Biochemist: The target is a DUF427 domain-containing protein: MKAIWNNQIVAESANTIIIENNHYFPPESINPTYFKDSDTTSTCHWKGTANYKTIVVDGVANEDAAWYYANPSALAKGIAGYYAFWKGVKIES

The starting antibody Fv is: VH: QVQLVQSGAEVKKPGASVKVSCKASGYLFTSYTMHWVRQAPGQGLEWMGYIVPIFDGAKYNEKFRGKATMTSDTSASTAYMELSSLRSDDTAVYYCARESSRSHGFQYWGQGTTVTVSS VL: DIVMTQSPSTLSASVGDRVTITCKASQDIDDNLAWYQQKPGKAPKLLISDASSLASGVPSRFSGSGSGTEFTLTISSLQPDDFATYFCQQSHDDGFTFGQGTKLEIK

Structural biologist: Every structure and effect we discuss comes from a model that predicts and rates the interface, not from measurement.

Biochemist: Numbering sequentially along each chain, what does heavy Y32F do?

Structural biologist: The starting design has no reliable placement on the target, so the tyrosine's contacts are unknown. The mutation is predicted to be tolerated, without gain. Removing the hydroxyl leaves the placement unresolved, and the start remains the running best.

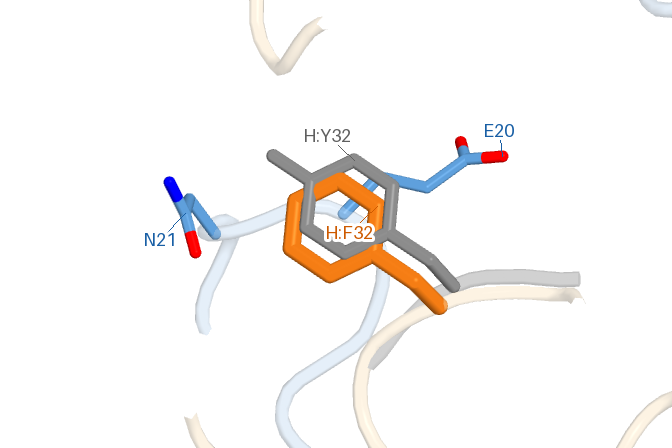
Heavy Y32F near target E20 and N21, with the old side chain gray, the new one orange and target residues blue. Only one of the repeated predictions is pictured each time, with dashes for its possible hydrogen bonds; some don't hold up in repeat predictions, and the text doesn't count them.

Biochemist: And heavy Y50S?

Structural biologist: This tyrosine's partners are also unknown. The mutant is predicted to bind more weakly and is dropped. Losing a large aromatic surface may matter, but there is no dependable pose to show how.

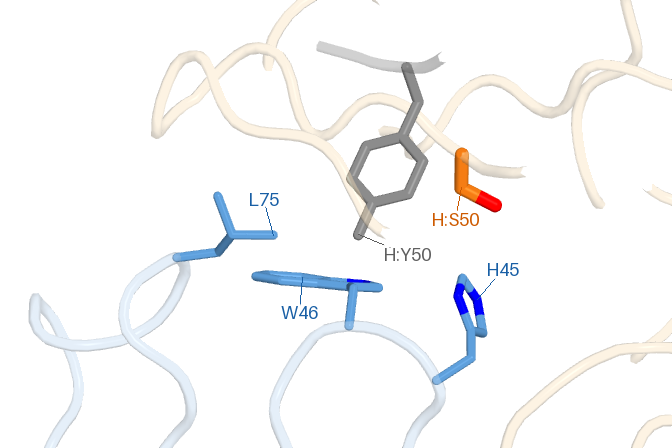
Heavy Y50S with target H45, W46 and L75.

Biochemist: What about heavy Y32F together with heavy A58T?

Structural biologist: Neither original residue has assignable contacts, and predicted binding hardly changes. Heavy F32 now rests against target E20 and N21, while heavy T58 grazes target L75. A definite pose brings no advantage here, so neither mutation is kept.

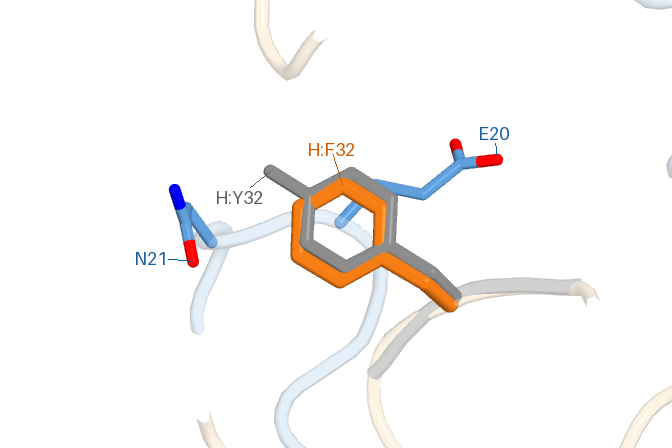
Heavy Y32F beside target E20 and N21.

Biochemist: How does heavy S31Q fare?

Structural biologist: This CDR-H1 serine has no known partner in the start. With glutamine, the design is less likely to bind, by the model. Its placement stays uncertain, leaving the loss unexplained.

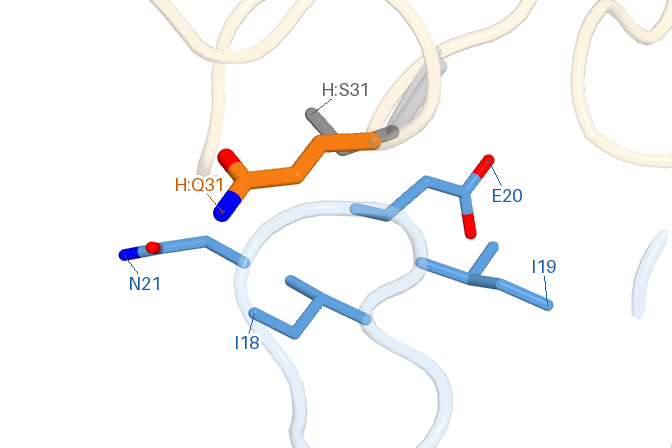
Heavy S31Q with target I18, I19, E20 and N21.

Biochemist: And heavy A58V?

Structural biologist: The alanine, in CDR-H2, cannot be placed against the target. Valine is predicted to be tolerated, but it settles no pose and is not retained.

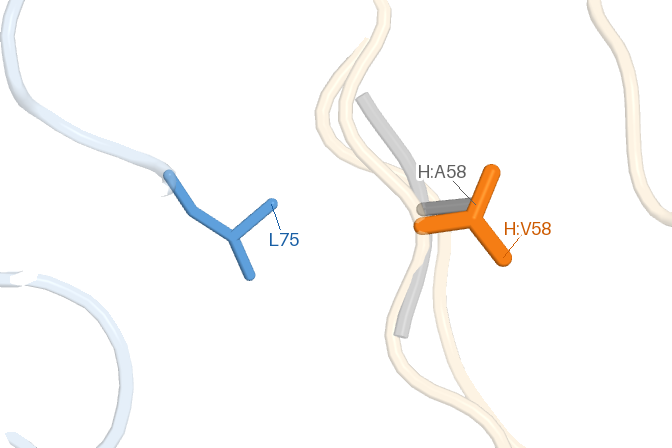
Heavy A58V near target L75.

Biochemist: Suppose heavy G57I, heavy H104N and light D94L come together?

Structural biologist: They lie in CDR-H2, CDR-H3 and CDR-L3, with their original contacts unresolved. The combination is expected to be a weaker binder. With three changes and no trustworthy pose, I cannot single out a cause.

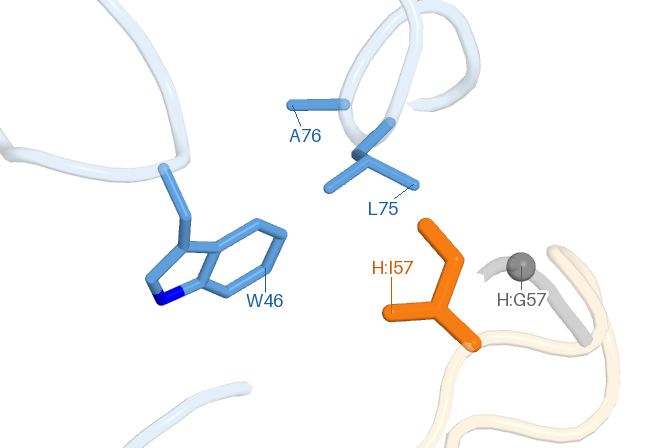
Heavy G57I with target W46, L75 and A76.

Biochemist: What happens with heavy Y32F, T33K and A58T?

Structural biologist: The comparison is still with the unplaced start, and predicted binding is about the same. Heavy K33 forms a salt bridge with target E20 and leans on target W46. Heavy F32 again meets target E20 and N21, and heavy T58 brushes target L75. Perhaps the cost of stripping water from lysine offsets its salt bridge. The start stays the running best.

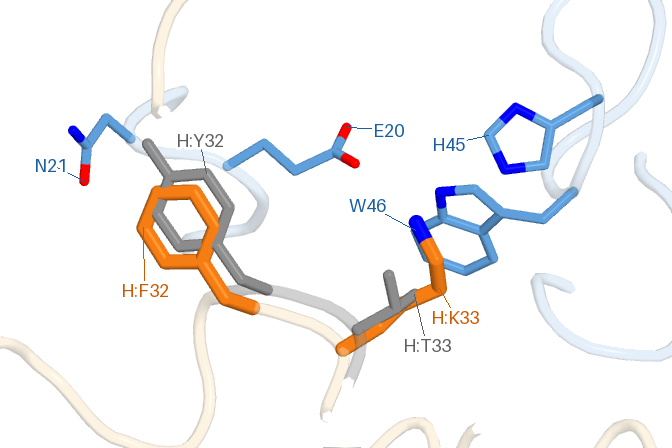
Heavy Y32F and T33K with target E20, N21, H45 and W46.

Biochemist: And heavy T33L alone?

Structural biologist: The threonine, in CDR-H1, has no established partner. This design is predicted to bind far more tightly and becomes the running best. Heavy L33 packs against target W46. Lysine reaches that tryptophan too, but leucine probably suits the broad indole ring better because it offers a branched, nonpolar surface with no charge to bury.

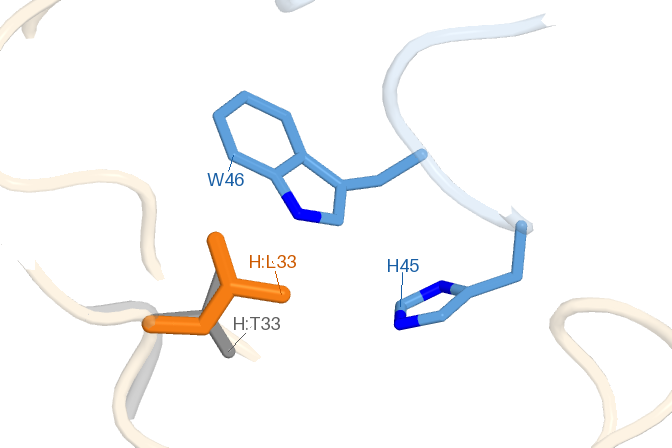
Heavy T33L beside target H45 and W46.

Biochemist: On that background, what does heavy G57K do?

Structural biologist: The glycine just brushes target L75. Lysine is predicted to be damaging and is discarded. It does sit more fully against target L75, and heavy S31 gains hydrogen bonds to the backbone of target E20 and N21, so the contacts don't explain the loss. The loop may need glycine's conformational freedom.

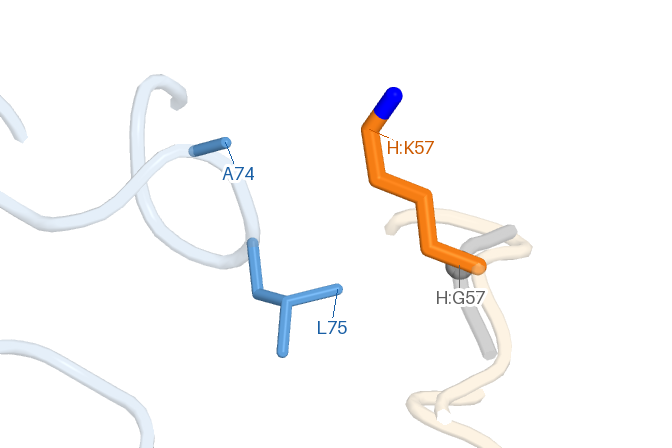
Heavy G57K near target A74 and L75.

Biochemist: How about a round with heavy Y32F, M34I and S100G?

Structural biologist: Heavy Y32 lies against target E20, while the other two have no persistent target contact. The trio is predicted to be advantageous and is carried forward. Heavy F32 touches both target E20 and N21, heavy S31 hydrogen-bonds to their backbone, and heavy I54 meets target I19. Heavy I34 and G100 remain off the target, though they may adjust the loops. Since heavy Y32F is neutral on the starting background, the credit belongs to the set.

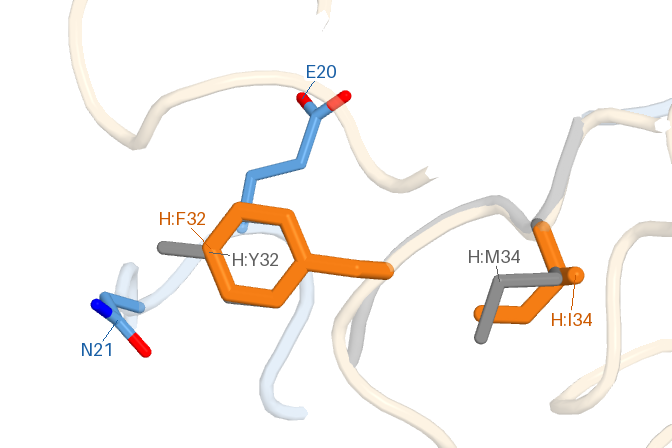
Heavy Y32F and M34I with target E20 and N21.

Biochemist: What about light S91D?

Structural biologist: This CDR-L3 serine makes glancing contact with target H45. The mutant is predicted to bind more weakly, so serine stays. Aspartate holds no target contact, and heavy H104 loses its packing against target H45. That loss may outweigh two apparent benefits: light D94 settles against the same histidine, and heavy E99 is no longer close to the like-charged target E20.

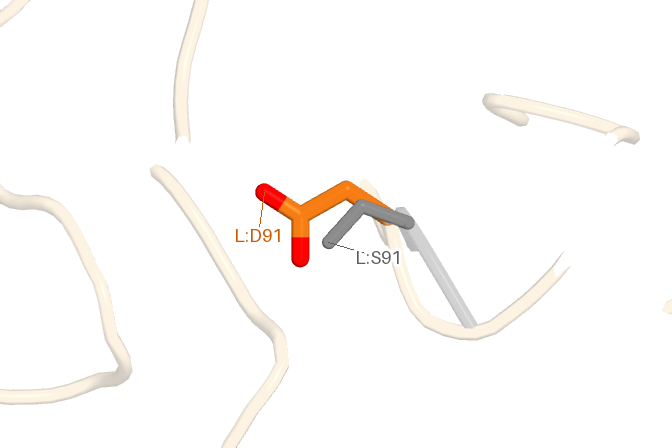
Light S91D, with no target residue close enough to draw.

Biochemist: And heavy F32L, A58M and H104N together?

Structural biologist: Beforehand, heavy F32 covers target E20 and N21, heavy A58 skims target L75, and heavy H104 rests on target H45. The result is expected to be a far weaker binder and is set aside. Heavy L32 keeps only target E20, heavy M58 still just skims target L75, and heavy N104 scarcely reaches target H45. Heavy S31 also loses its hydrogen bonds to the backbone of target E20 and N21. Replacing both rings plausibly loosens two patches at once, though no mutation is isolated.

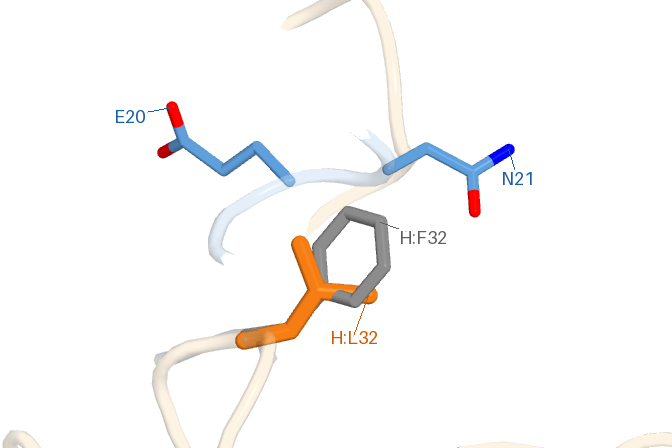
Heavy F32L beside target E20 and N21.

Biochemist: What if light N32H accompanies light S91D?

Structural biologist: Light N32, in CDR-L1, has no lasting target contact, and light S91 grazes target H45. By the model, this variant is less likely to bind than the running best. Neither new residue engages the target. Heavy E99 again parts from target E20, and heavy H104 from target H45. That echoes light S91D alone, suggesting the aspartate is responsible.

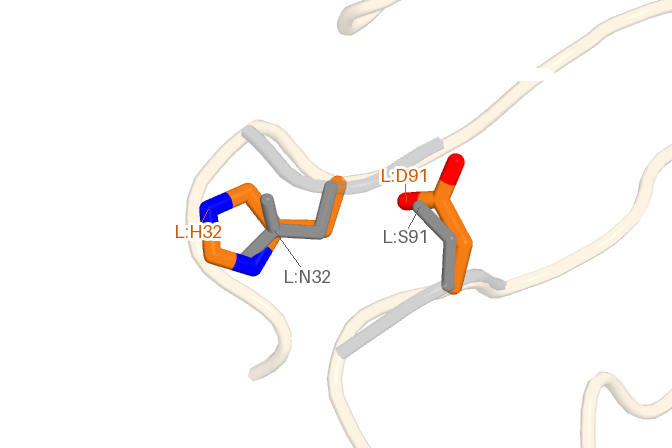
Light S91D and N32H, with no target residue within drawing range.

Biochemist: Does light A55E change anything?

Structural biologist: This CDR-L2 alanine has no regular target partner. Glutamate is predicted to be tolerated, with no benefit, and is not kept. It finds no partner either, which probably explains the indifference.

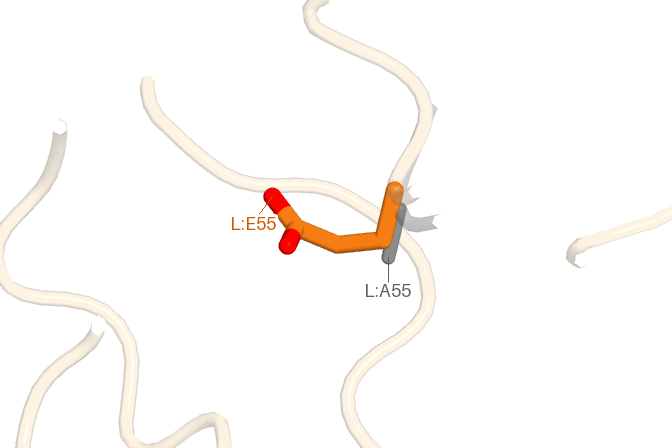
Light A55E, with no target residue near enough to show.

Biochemist: And light G95A?

Structural biologist: The glycine, in CDR-L3, makes no sustained contact with the target. The alanine version is expected to be a stronger binder and takes over as the running best. Light A95 makes none either, but neighbouring light D94 now packs against target H45. The added methyl may restrict the loop to a helpful shape.

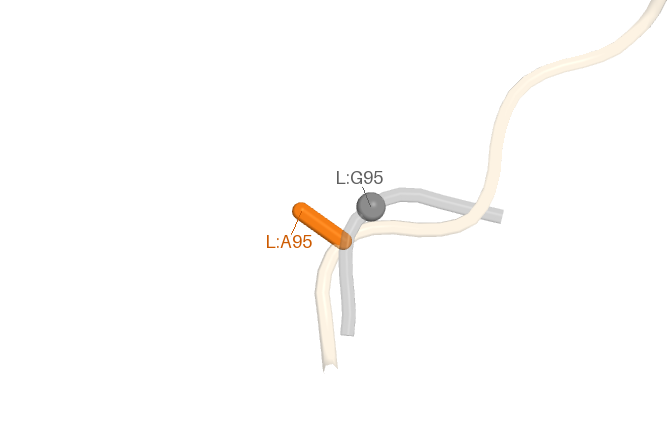
Light G95A, with no target residue close enough to appear.

Biochemist: What do heavy P53I and G105A do?

Structural biologist: Neither the CDR-H2 proline nor the CDR-H3 glycine consistently touches the target. Together the mutations are predicted to be advantageous, and both are kept. The new side chains also stay off the target, but heavy F55 gains contact with target I79. I suspect an indirect effect on loop shape, without knowing which mutation supplies it.

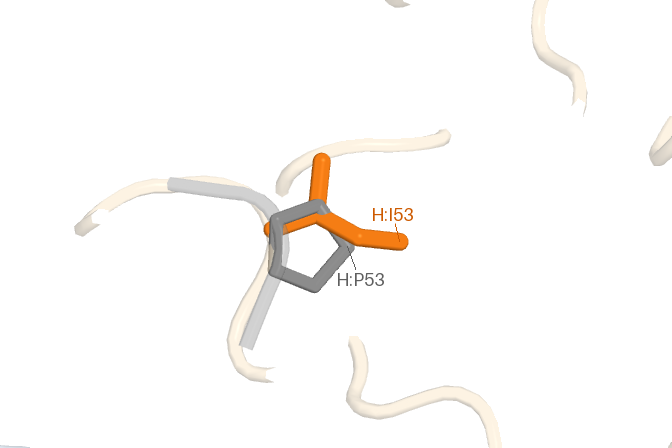
Heavy P53I, with no target residue in drawing range.

Biochemist: And heavy L33A?

Structural biologist: The leucine sits against target W46. With alanine, the design is predicted to bind far more weakly, so leucine stays. Heavy A33 holds no target contact, presumably because a methyl group cannot reach the tryptophan.

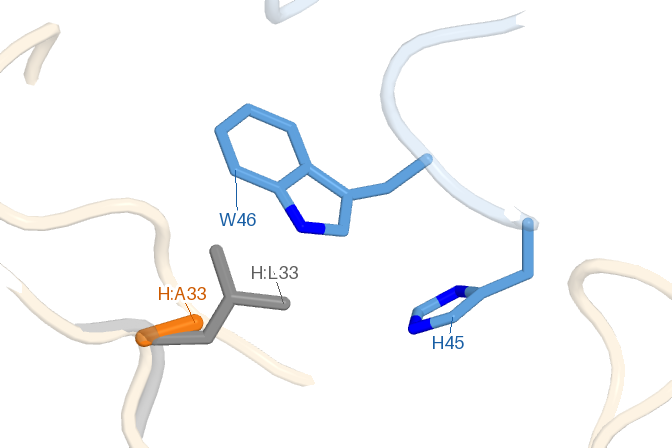
Heavy L33A with target H45 and W46.

Biochemist: Which design comes out best overall?

Structural biologist: The one carrying heavy Y32F, T33L, M34I, P53I, S100G and G105A, plus light G95A. It has a confidently modelled interface and is predicted to bind far more tightly than the start. Its sequence is: VH: QVQLVQSGAEVKKPGASVKVSCKASGYLFTSFLIHWVRQAPGQGLEWMGYIVIIFDGAKYNEKFRGKATMTSDTSASTAYMELSSLRSDDTAVYYCAREGSRSHAFQYWGQGTTVTVSS VL: DIVMTQSPSTLSASVGDRVTITCKASQDIDDNLAWYQQKPGKAPKLLISDASSLASGVPSRFSGSGSGTEFTLTISSLQPDDFATYFCQQSHDDAFTFGQGTKLEIK

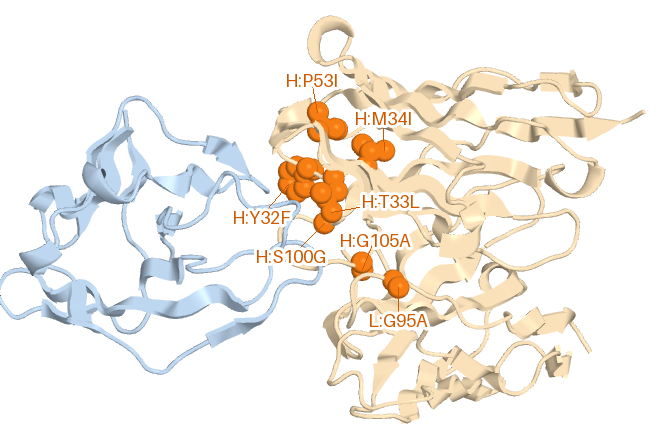
The final complex, with the target pale blue, the binder pale orange and side chains that differ from the start as orange spheres.

Biochemist: So what does this target want from a binder?

Structural biologist: The predictions favor nonpolar cover for target W46, most clearly from leucine at heavy 33. Heavy Y50 and V52 also pack against target W46 and L75. More hydrophobic contact comes from heavy L28 on target I18, heavy I54 on target I19, and heavy F55 across target I19, A76, G78 and I79, although those binder positions are never varied.

At target E20 and N21, they favor a phenyl ring at heavy 32 beside a small hydrogen-bonding serine at heavy 31. Target H45 is surrounded by the rings of heavy Y50, heavy H104 and light F96, with hydrogen bonds from light D94 and heavy E99, the latter despite its nearness to target E20. Residues that never engage the target, such as light A95, can help too, probably by shaping loops.

The predictions argue against shrinking heavy L33 or Y50, putting glutamine at heavy 31, adding bulk at heavy 57, or placing aspartate at light 91. An extra contact, even a salt bridge, does not guarantee tighter predicted binding.